Researcher: The target is a DUF7793 domain-containing protein from Oceanospirillaceae.

Target sequence: MSIRDTDQLPKPITRLGDDGIVYHDLTDLSHLSVDLMRFLYGQRLRLTGKARRPVVMLAQHILTVDFEVQLFASHPQILESTEAVAIVGTSFMLRHLTSMFLSYHAPGYPVALFDEVGEAKEWVLGGVKSSIKPQA

Starting binder: SEEELIERLKKVLRIIKEVIDGILDNVSKEEKDRILKMLLSWLEKIKEYTKNIDHEEFDELYDEVKRKAEEALKEVRQ

Folding the sequences together gives this model.
């Protein structure tokens, strides 16, 4: 991970939480490009390898998405490494973008939209957490 | 299959139409412009993926949705 300068460095966009959840923090962005999705997946691979993980996407202000993001999200590598995805945000568009994605693709993992990160965390852990080893 | 693709894309077109019909109230002029440009870009991709499929009902829905998006964008830019 390169050291940021003060006005060009995005926050750490991807982190592995103590709870075993992979967090993608997009709170400062209004557009989700396919290039950003590739970057996020690359960061995830460096943190967790291909281990199957629950994912929370913090997408509070996402308004637009590249069409090709739908193709990337259905890629076999994503399917194999993903237990579930919770999307967090209150944008008018998030409901419709999620609905369009699910109408066009049927991903092999659960996807849900939440207003608050706490709800998202509870949801991704409640049904999928049993196989994750505790931290010593 | 072609028929499965058409049915999935019809669902997407109906959602796009819902967005256009409901886009007006709680986003800025600039946000409306960005959303409508994205939807028109998606419509171009949808047409590209279906260019060799002859399906009258789909084509009518596509044309309706595209016209609505274009009209909405023109109104935003006035």
């Amino acid at each position: 991970m390169s050291i940021r300068d003060t006005d060009q460095l995005p926050k750490p966009i991807t982190r592995l939480g103590d709870d075993g959840i992979v967090y993608h923090d997009l709170t400062d962005l209004s557009h989700l490009s396919v290039d950003l999705m590739r970057f996020l997946y690359g960061q995830r691979l460096r943190l967790t390898g291909k281990a199957r993980r629950p994912v929370v996407m913090l997408a509070q202000h996402i308004l637009t998405v590249d069409f090709e993001v739908q193709l990337f999200a259905s890629h076999p590598q994503i399917l194999e490494s993903t237990e579930a995805v919770a999307i967090v945000g209150t944008s008018f568009m998030l409901r419709h973008l999620t609905s369009m994605f699910l109408s066009y693709h049927a991903p092999g993992y659960p996807v849900a939209l939440f207003d608050e990160v706490g709800e998202a965390k509870e949801w991704v852990l409640g049904g999928v957490k049993s196989s994750i080893k505790p931290q010593a | 299959s072609e028929e499965e693709l058409i049915e999935r894309l019809k669902k997407v077109l109906r959602i796009i139409k819902e967005v256009i019909d409901g886009i007006l109230d709680n986003v800025s002029k600039e946000e409306k412009d960005r959303i409508l440009k994205m939807l028109l870009s998606w419509l171009e991709k949808i047409k590209e993926y279906t260019k060799n499929i002859d399906h009258e009902e789909f084509d009518e829905l596509y044309d309706e949705v595209k016209r609505k998006a274009e009209e909405a964008l023109k109104e935003v830019r006035q």

All structures and effects of substitutions here are computed predictions, not measurements.

The first trial is K to T at position 11, in the binder's first helix, where lysine grazes target S103. What happens?

Modeller: Predicted binding is unchanged. Threonine rests more fully against S103, while binder R34 gains contact with target L63 and binder W42 with target L97. These additions apparently count for little, and K11 stays.

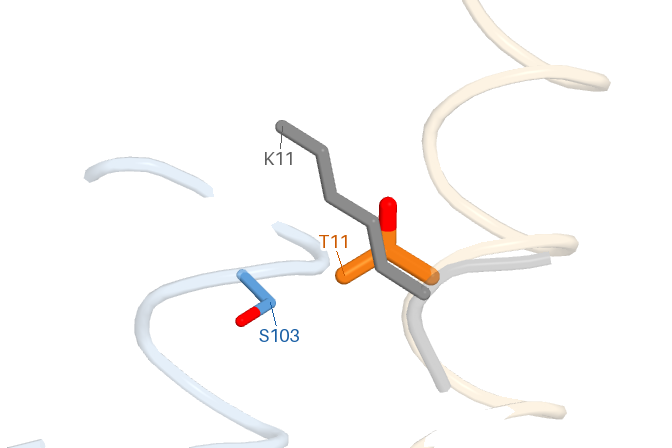
K to T at position 11 beside target S103, with the old side chain gray, the new one orange and target residues blue. In every panel, a dashed line is a polar contact in that particular model; the text goes by what most predictions agree on, which may be fewer bonds.

Researcher: In the second helix, binder R34 hydrogen-bonds to target S30 and T64. What about R to K at position 34?

Modeller: It is predicted to be neutral and is not kept. Lysine only brushes target L63 and T64, suggesting that those hydrogen bonds are dispensable.

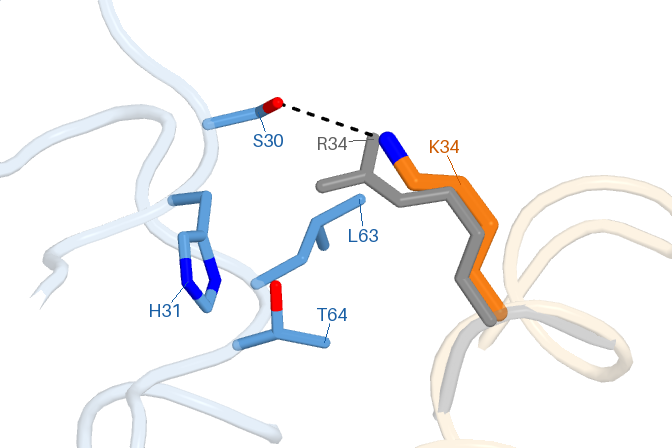
R to K at position 34, with target S30, H31, L63 and T64.

Researcher: And I to M at position 16, where the first helix lightly touches target M100?

Modeller: Computed binding goes up, and this becomes the baseline. Methionine's contact with M100 is just as marginal, so the contacts don't explain the gain.

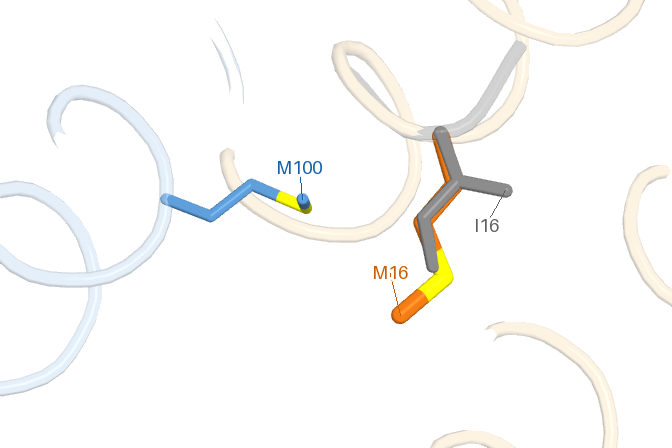
I to M at position 16, near target M100.

Researcher: Binder W42, in the second helix, hydrogen-bonds to the target's V65 backbone and lies against its D66, F67, Q70 and M100. What does W to G at position 42 do?

Modeller: It brings a large predicted loss. Glycine hardly reaches target F67, and binder K45 and Y49 lose contact with that ring too. Removing the indole probably empties a central part of the interface, and glycine may also loosen the helix.

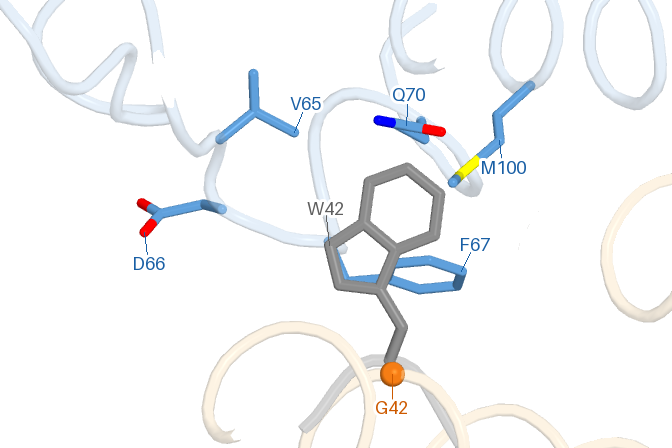
W to G at position 42, with target V65, D66, F67, Q70 and M100.

Researcher: Further along that helix, tyrosine meets target F67 and L71. How does Y to I at position 49 fare?

Modeller: The variant is predicted to bind more tightly, so I49 joins M16 in the baseline. Of those partners, isoleucine retains only F67. A compact hydrophobic side chain may fit beside that ring better than a bulky phenol.

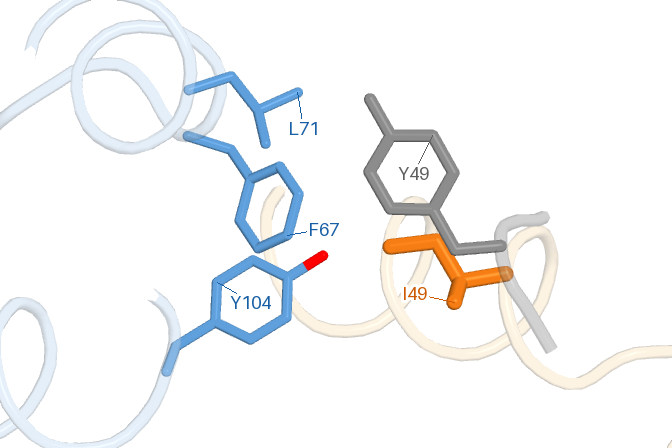
Y to I at position 49, with target F67, L71 and Y104.

Researcher: What about K to A at position 32, a second-helix site with no persistent target contact?

Modeller: Predicted binding is improved, and A32 is carried forward. Alanine has no lasting contact either, though binder W42 gains target L97 and binder R34 loses its hydrogen bond to target T64. The benefit is presumably indirect, perhaps through alanine's preference for helices.

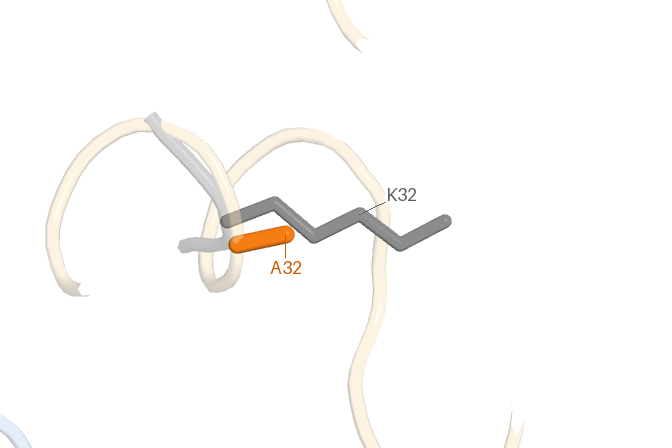
K to A at position 32, with no target residue close enough to draw.

Researcher: Binder R8, in the first helix, lies against target Y104. What follows from R to L at position 8?

Modeller: Computed binding goes down. Leucine still meets Y104, but binder L9 loses that contact and binder M38 loses target L97. The same contacts vanish in the neutral lysine trial at position 34, so they are unlikely to be the whole explanation.

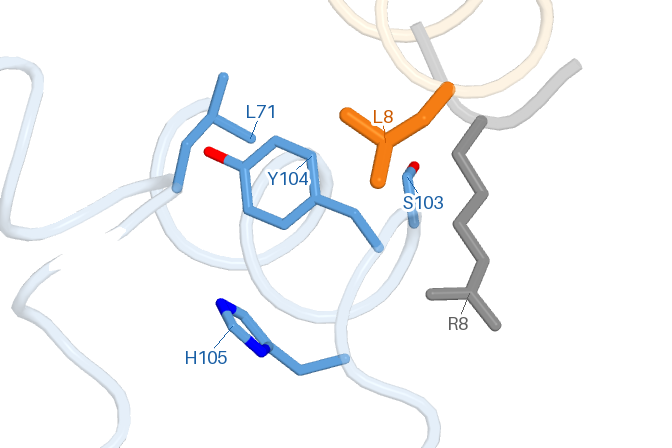
R to L at position 8, with target L71, S103, Y104 and H105.

Researcher: And R to M at position 8, putting a flexible chain in arginine's place by target Y104?

Modeller: This is also predicted to be deleterious, so R8 stays. Methionine keeps the Y104 contact, and binder M38 again loses target L97, though other contacts form. Both replacements are uncharged, which suggests that the aromatic ring favors arginine's flat, positive guanidinium group.

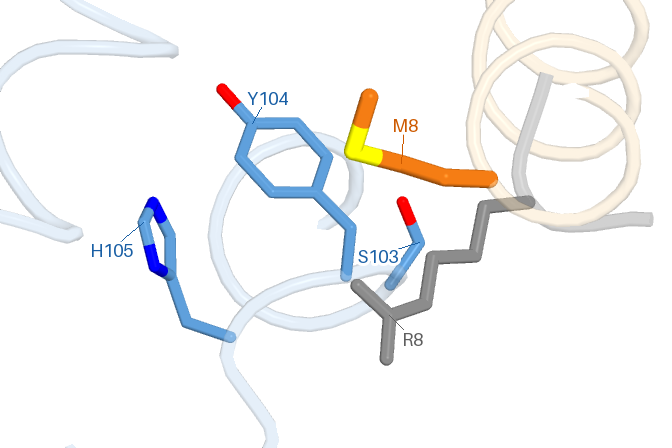
R to M at position 8, with target S103, Y104 and H105.

Researcher: Binder R34 now hydrogen-bonds just to target S30. What does R to N at position 34 give?

Modeller: Computed binding holds level, and the baseline stands. Asparagine merely skims target T64, so neither the bond nor the positive charge seems necessary.

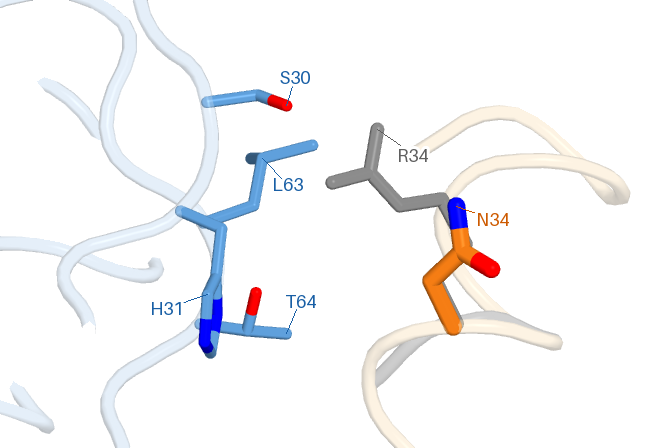
R to N at position 34, with target S30, H31, L63 and T64.

Researcher: How about E to Q at position 18, where the first helix brushes target H96?

Modeller: The substitution is predicted to be neutral, and E18 remains. Glutamine makes the same glancing contact, so charge probably matters little at this edge.

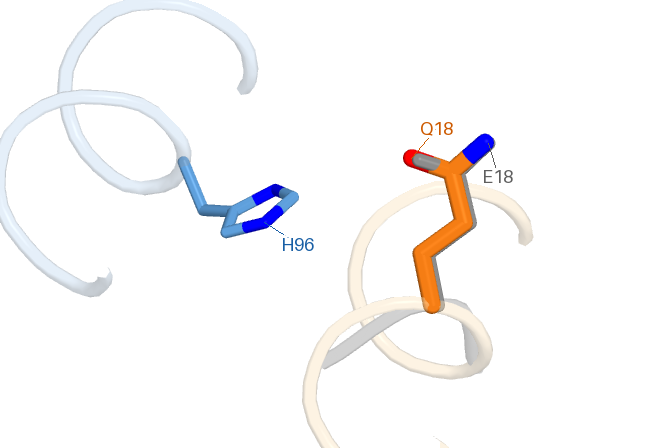
E to Q at position 18, near target H96.

Researcher: In the second helix, binder K45 leans on target F67 and forms a salt bridge with target E68. What about K to G at position 45?

Modeller: Predicted binding is reduced. Glycine loses the salt bridge and most of the contact with F67. Lysine likely serves both partners, with its hydrocarbon stem on the ring and its amine by the acid, although glycine's cost to the helix could also contribute.

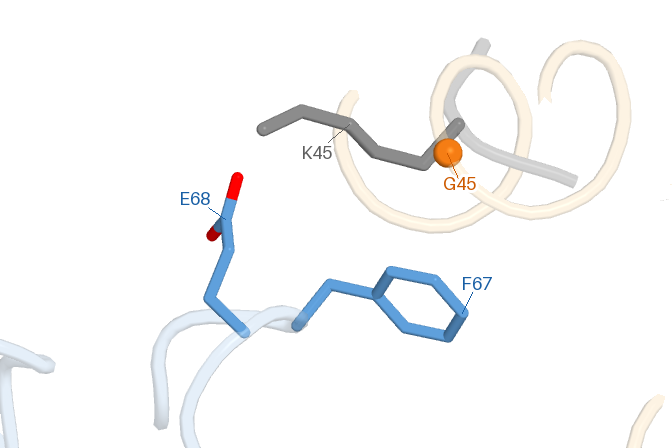
K to G at position 45, with target F67 and E68.

Researcher: Binder I15, in the first helix, sits against target H96, S99 and M100. What is the effect of I to H at position 15?

Modeller: The design is predicted to bind more weakly. Histidine keeps S99 and M100 but loses H96. A flat, polar ring probably fills this spot less well than a branched hydrocarbon.

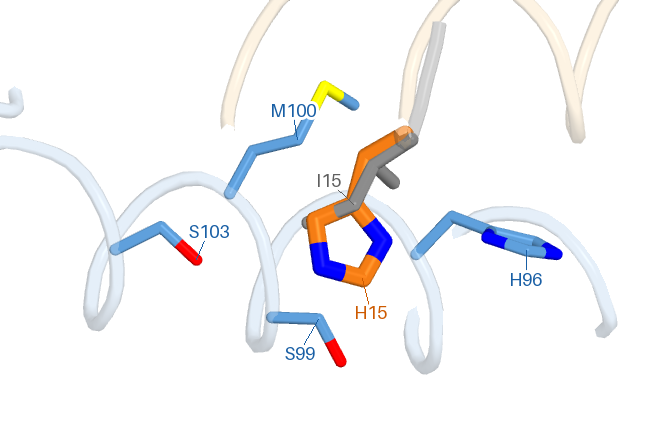
I to H at position 15, with target H96, S99, M100 and S103.

Researcher: And I to V at position 46, another second-helix contact with target F67?

Modeller: There is no appreciable predicted change, and I46 stays. Valine only grazes F67, and binder W42 loses target L97, so a little trimming here appears tolerable.

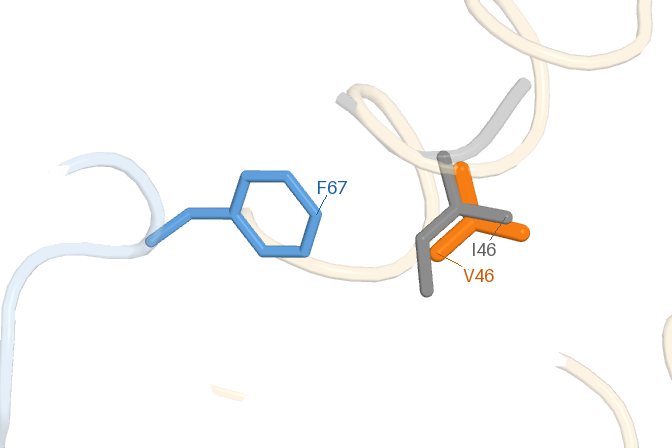
I to V at position 46, beside target F67.

Researcher: On the same helix, binder I35 rests on target M93. How does I to L at position 35 compare?

Modeller: It is a predicted loss, even though leucine keeps M93 and adds target L63. The contacts don't account for this; isoleucine's branching may simply fit better.

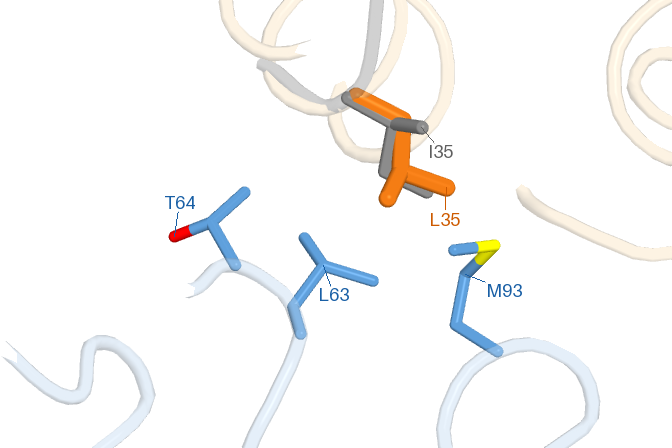
I to L at position 35, with target L63, T64 and M93.

Researcher: In the baseline, binder W42 hydrogen-bonds to the target's V65 backbone and nestles among its V65, F67, Q70, L97 and M100. What about W to I at position 42?

Modeller: Computed binding drops sharply. Isoleucine reaches only F67, which binder I46 no longer touches. Hydrophobic character alone seems unable to replace the indole's reach and hydrogen bond.

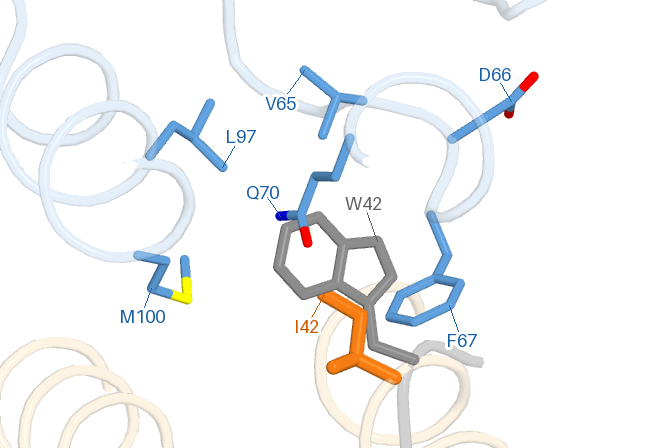
W to I at position 42, with target V65, F67, Q70, L97 and M100.

Researcher: What does R to Y at position 34 do, replacing the arginine bonded to target S30?

Modeller: Predicted binding is about the same, and R34 is retained. Tyrosine makes only a faint contact with target T64. Together with lysine and asparagine, it points to a permissive position.

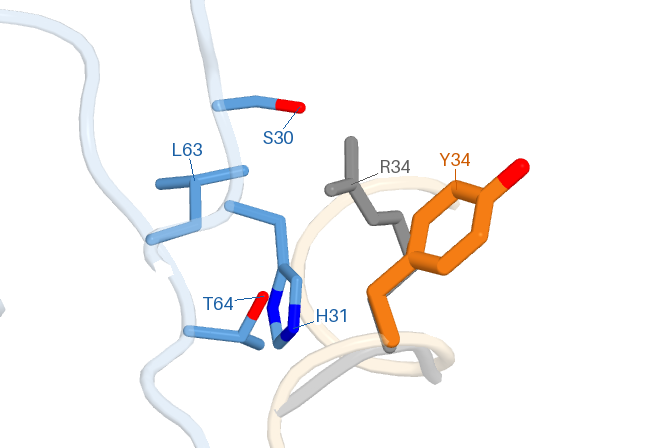
R to Y at position 34, with target S30, H31, L63 and T64.

Researcher: And W to V at position 42, where tryptophan spans from the target's V65 backbone to its L97 and M100?

Modeller: That is predicted to be deleterious. Valine touches only target F67, while binder I46 loses F67 and binder K11 loses target S103. The missing indole is again the likely cause, though the contacts don't show why valine costs less than isoleucine or glycine.

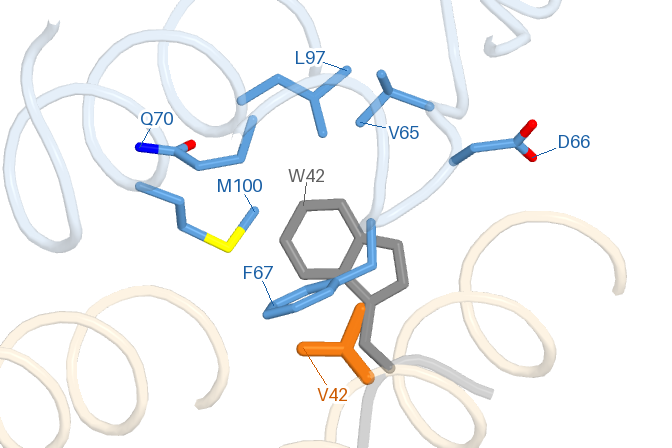
W to V at position 42, with target V65, F67, Q70, L97 and M100.

Researcher: A helical turn away, binder M38 lies against target T64, V65 and L97. What happens with M to E at position 38?

Modeller: Computed binding falls. Glutamate keeps only T64 and brings its negative charge near target D66. Binder V12 also loses target M100, which binder M16 picks up, and binder W42 loses L97. Charge repulsion and poorer hydrophobic packing are plausible causes.

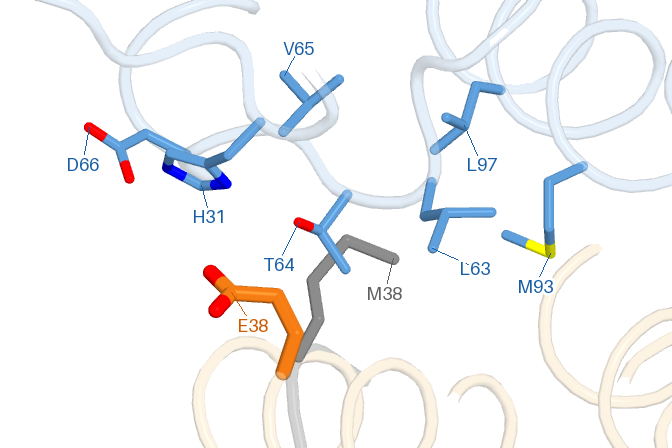
M to E at position 38, with target T64, V65, D66 and L97.

Researcher: Which design is best overall?

Modeller: The one combining I to M at position 16, K to A at position 32 and Y to I at position 49. It is predicted to bind far more tightly than the start, with a confidently modelled interface.

Its sequence: SEEELIERLKKVLRIMKEVIDGILDNVSKEEADRILKMLLSWLEKIKEITKNIDHEEFDELYDEVKRKAEEALKEVRQ

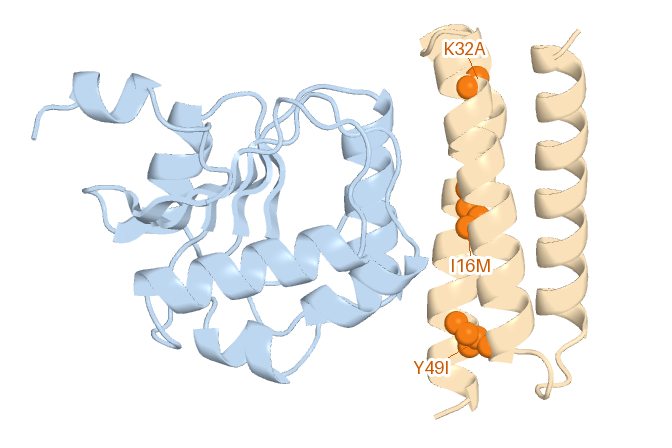
The final complex, with the target pale blue, the binder pale orange and side chains that differ from the start as orange spheres.

Researcher: What does this target want from a binder?

Modeller: The predictions favor two helices covering the hydrophobic surface around target F67, M93, L97 and M100. Above all, they favor tryptophan at binder position 42, which spans much of that surface and hydrogen-bonds to the target's V65 backbone. Around it, they prefer the binder's nonpolar I15, I35, M38 and I49, flanked by its positive R8 at target Y104 and K45 at target F67 and E68. Binder M16 and A32 bring predicted gains despite little or no direct contact, while positions 11, 18, 34 and 46 tolerate the substitutions tried.

On the binder, the predictions argue against shrinking W42, placing glycine at 45, or replacing R8 with an uncharged aliphatic chain. They also disfavor histidine at 15, leucine at 35, and an acid at 38 beside target D66.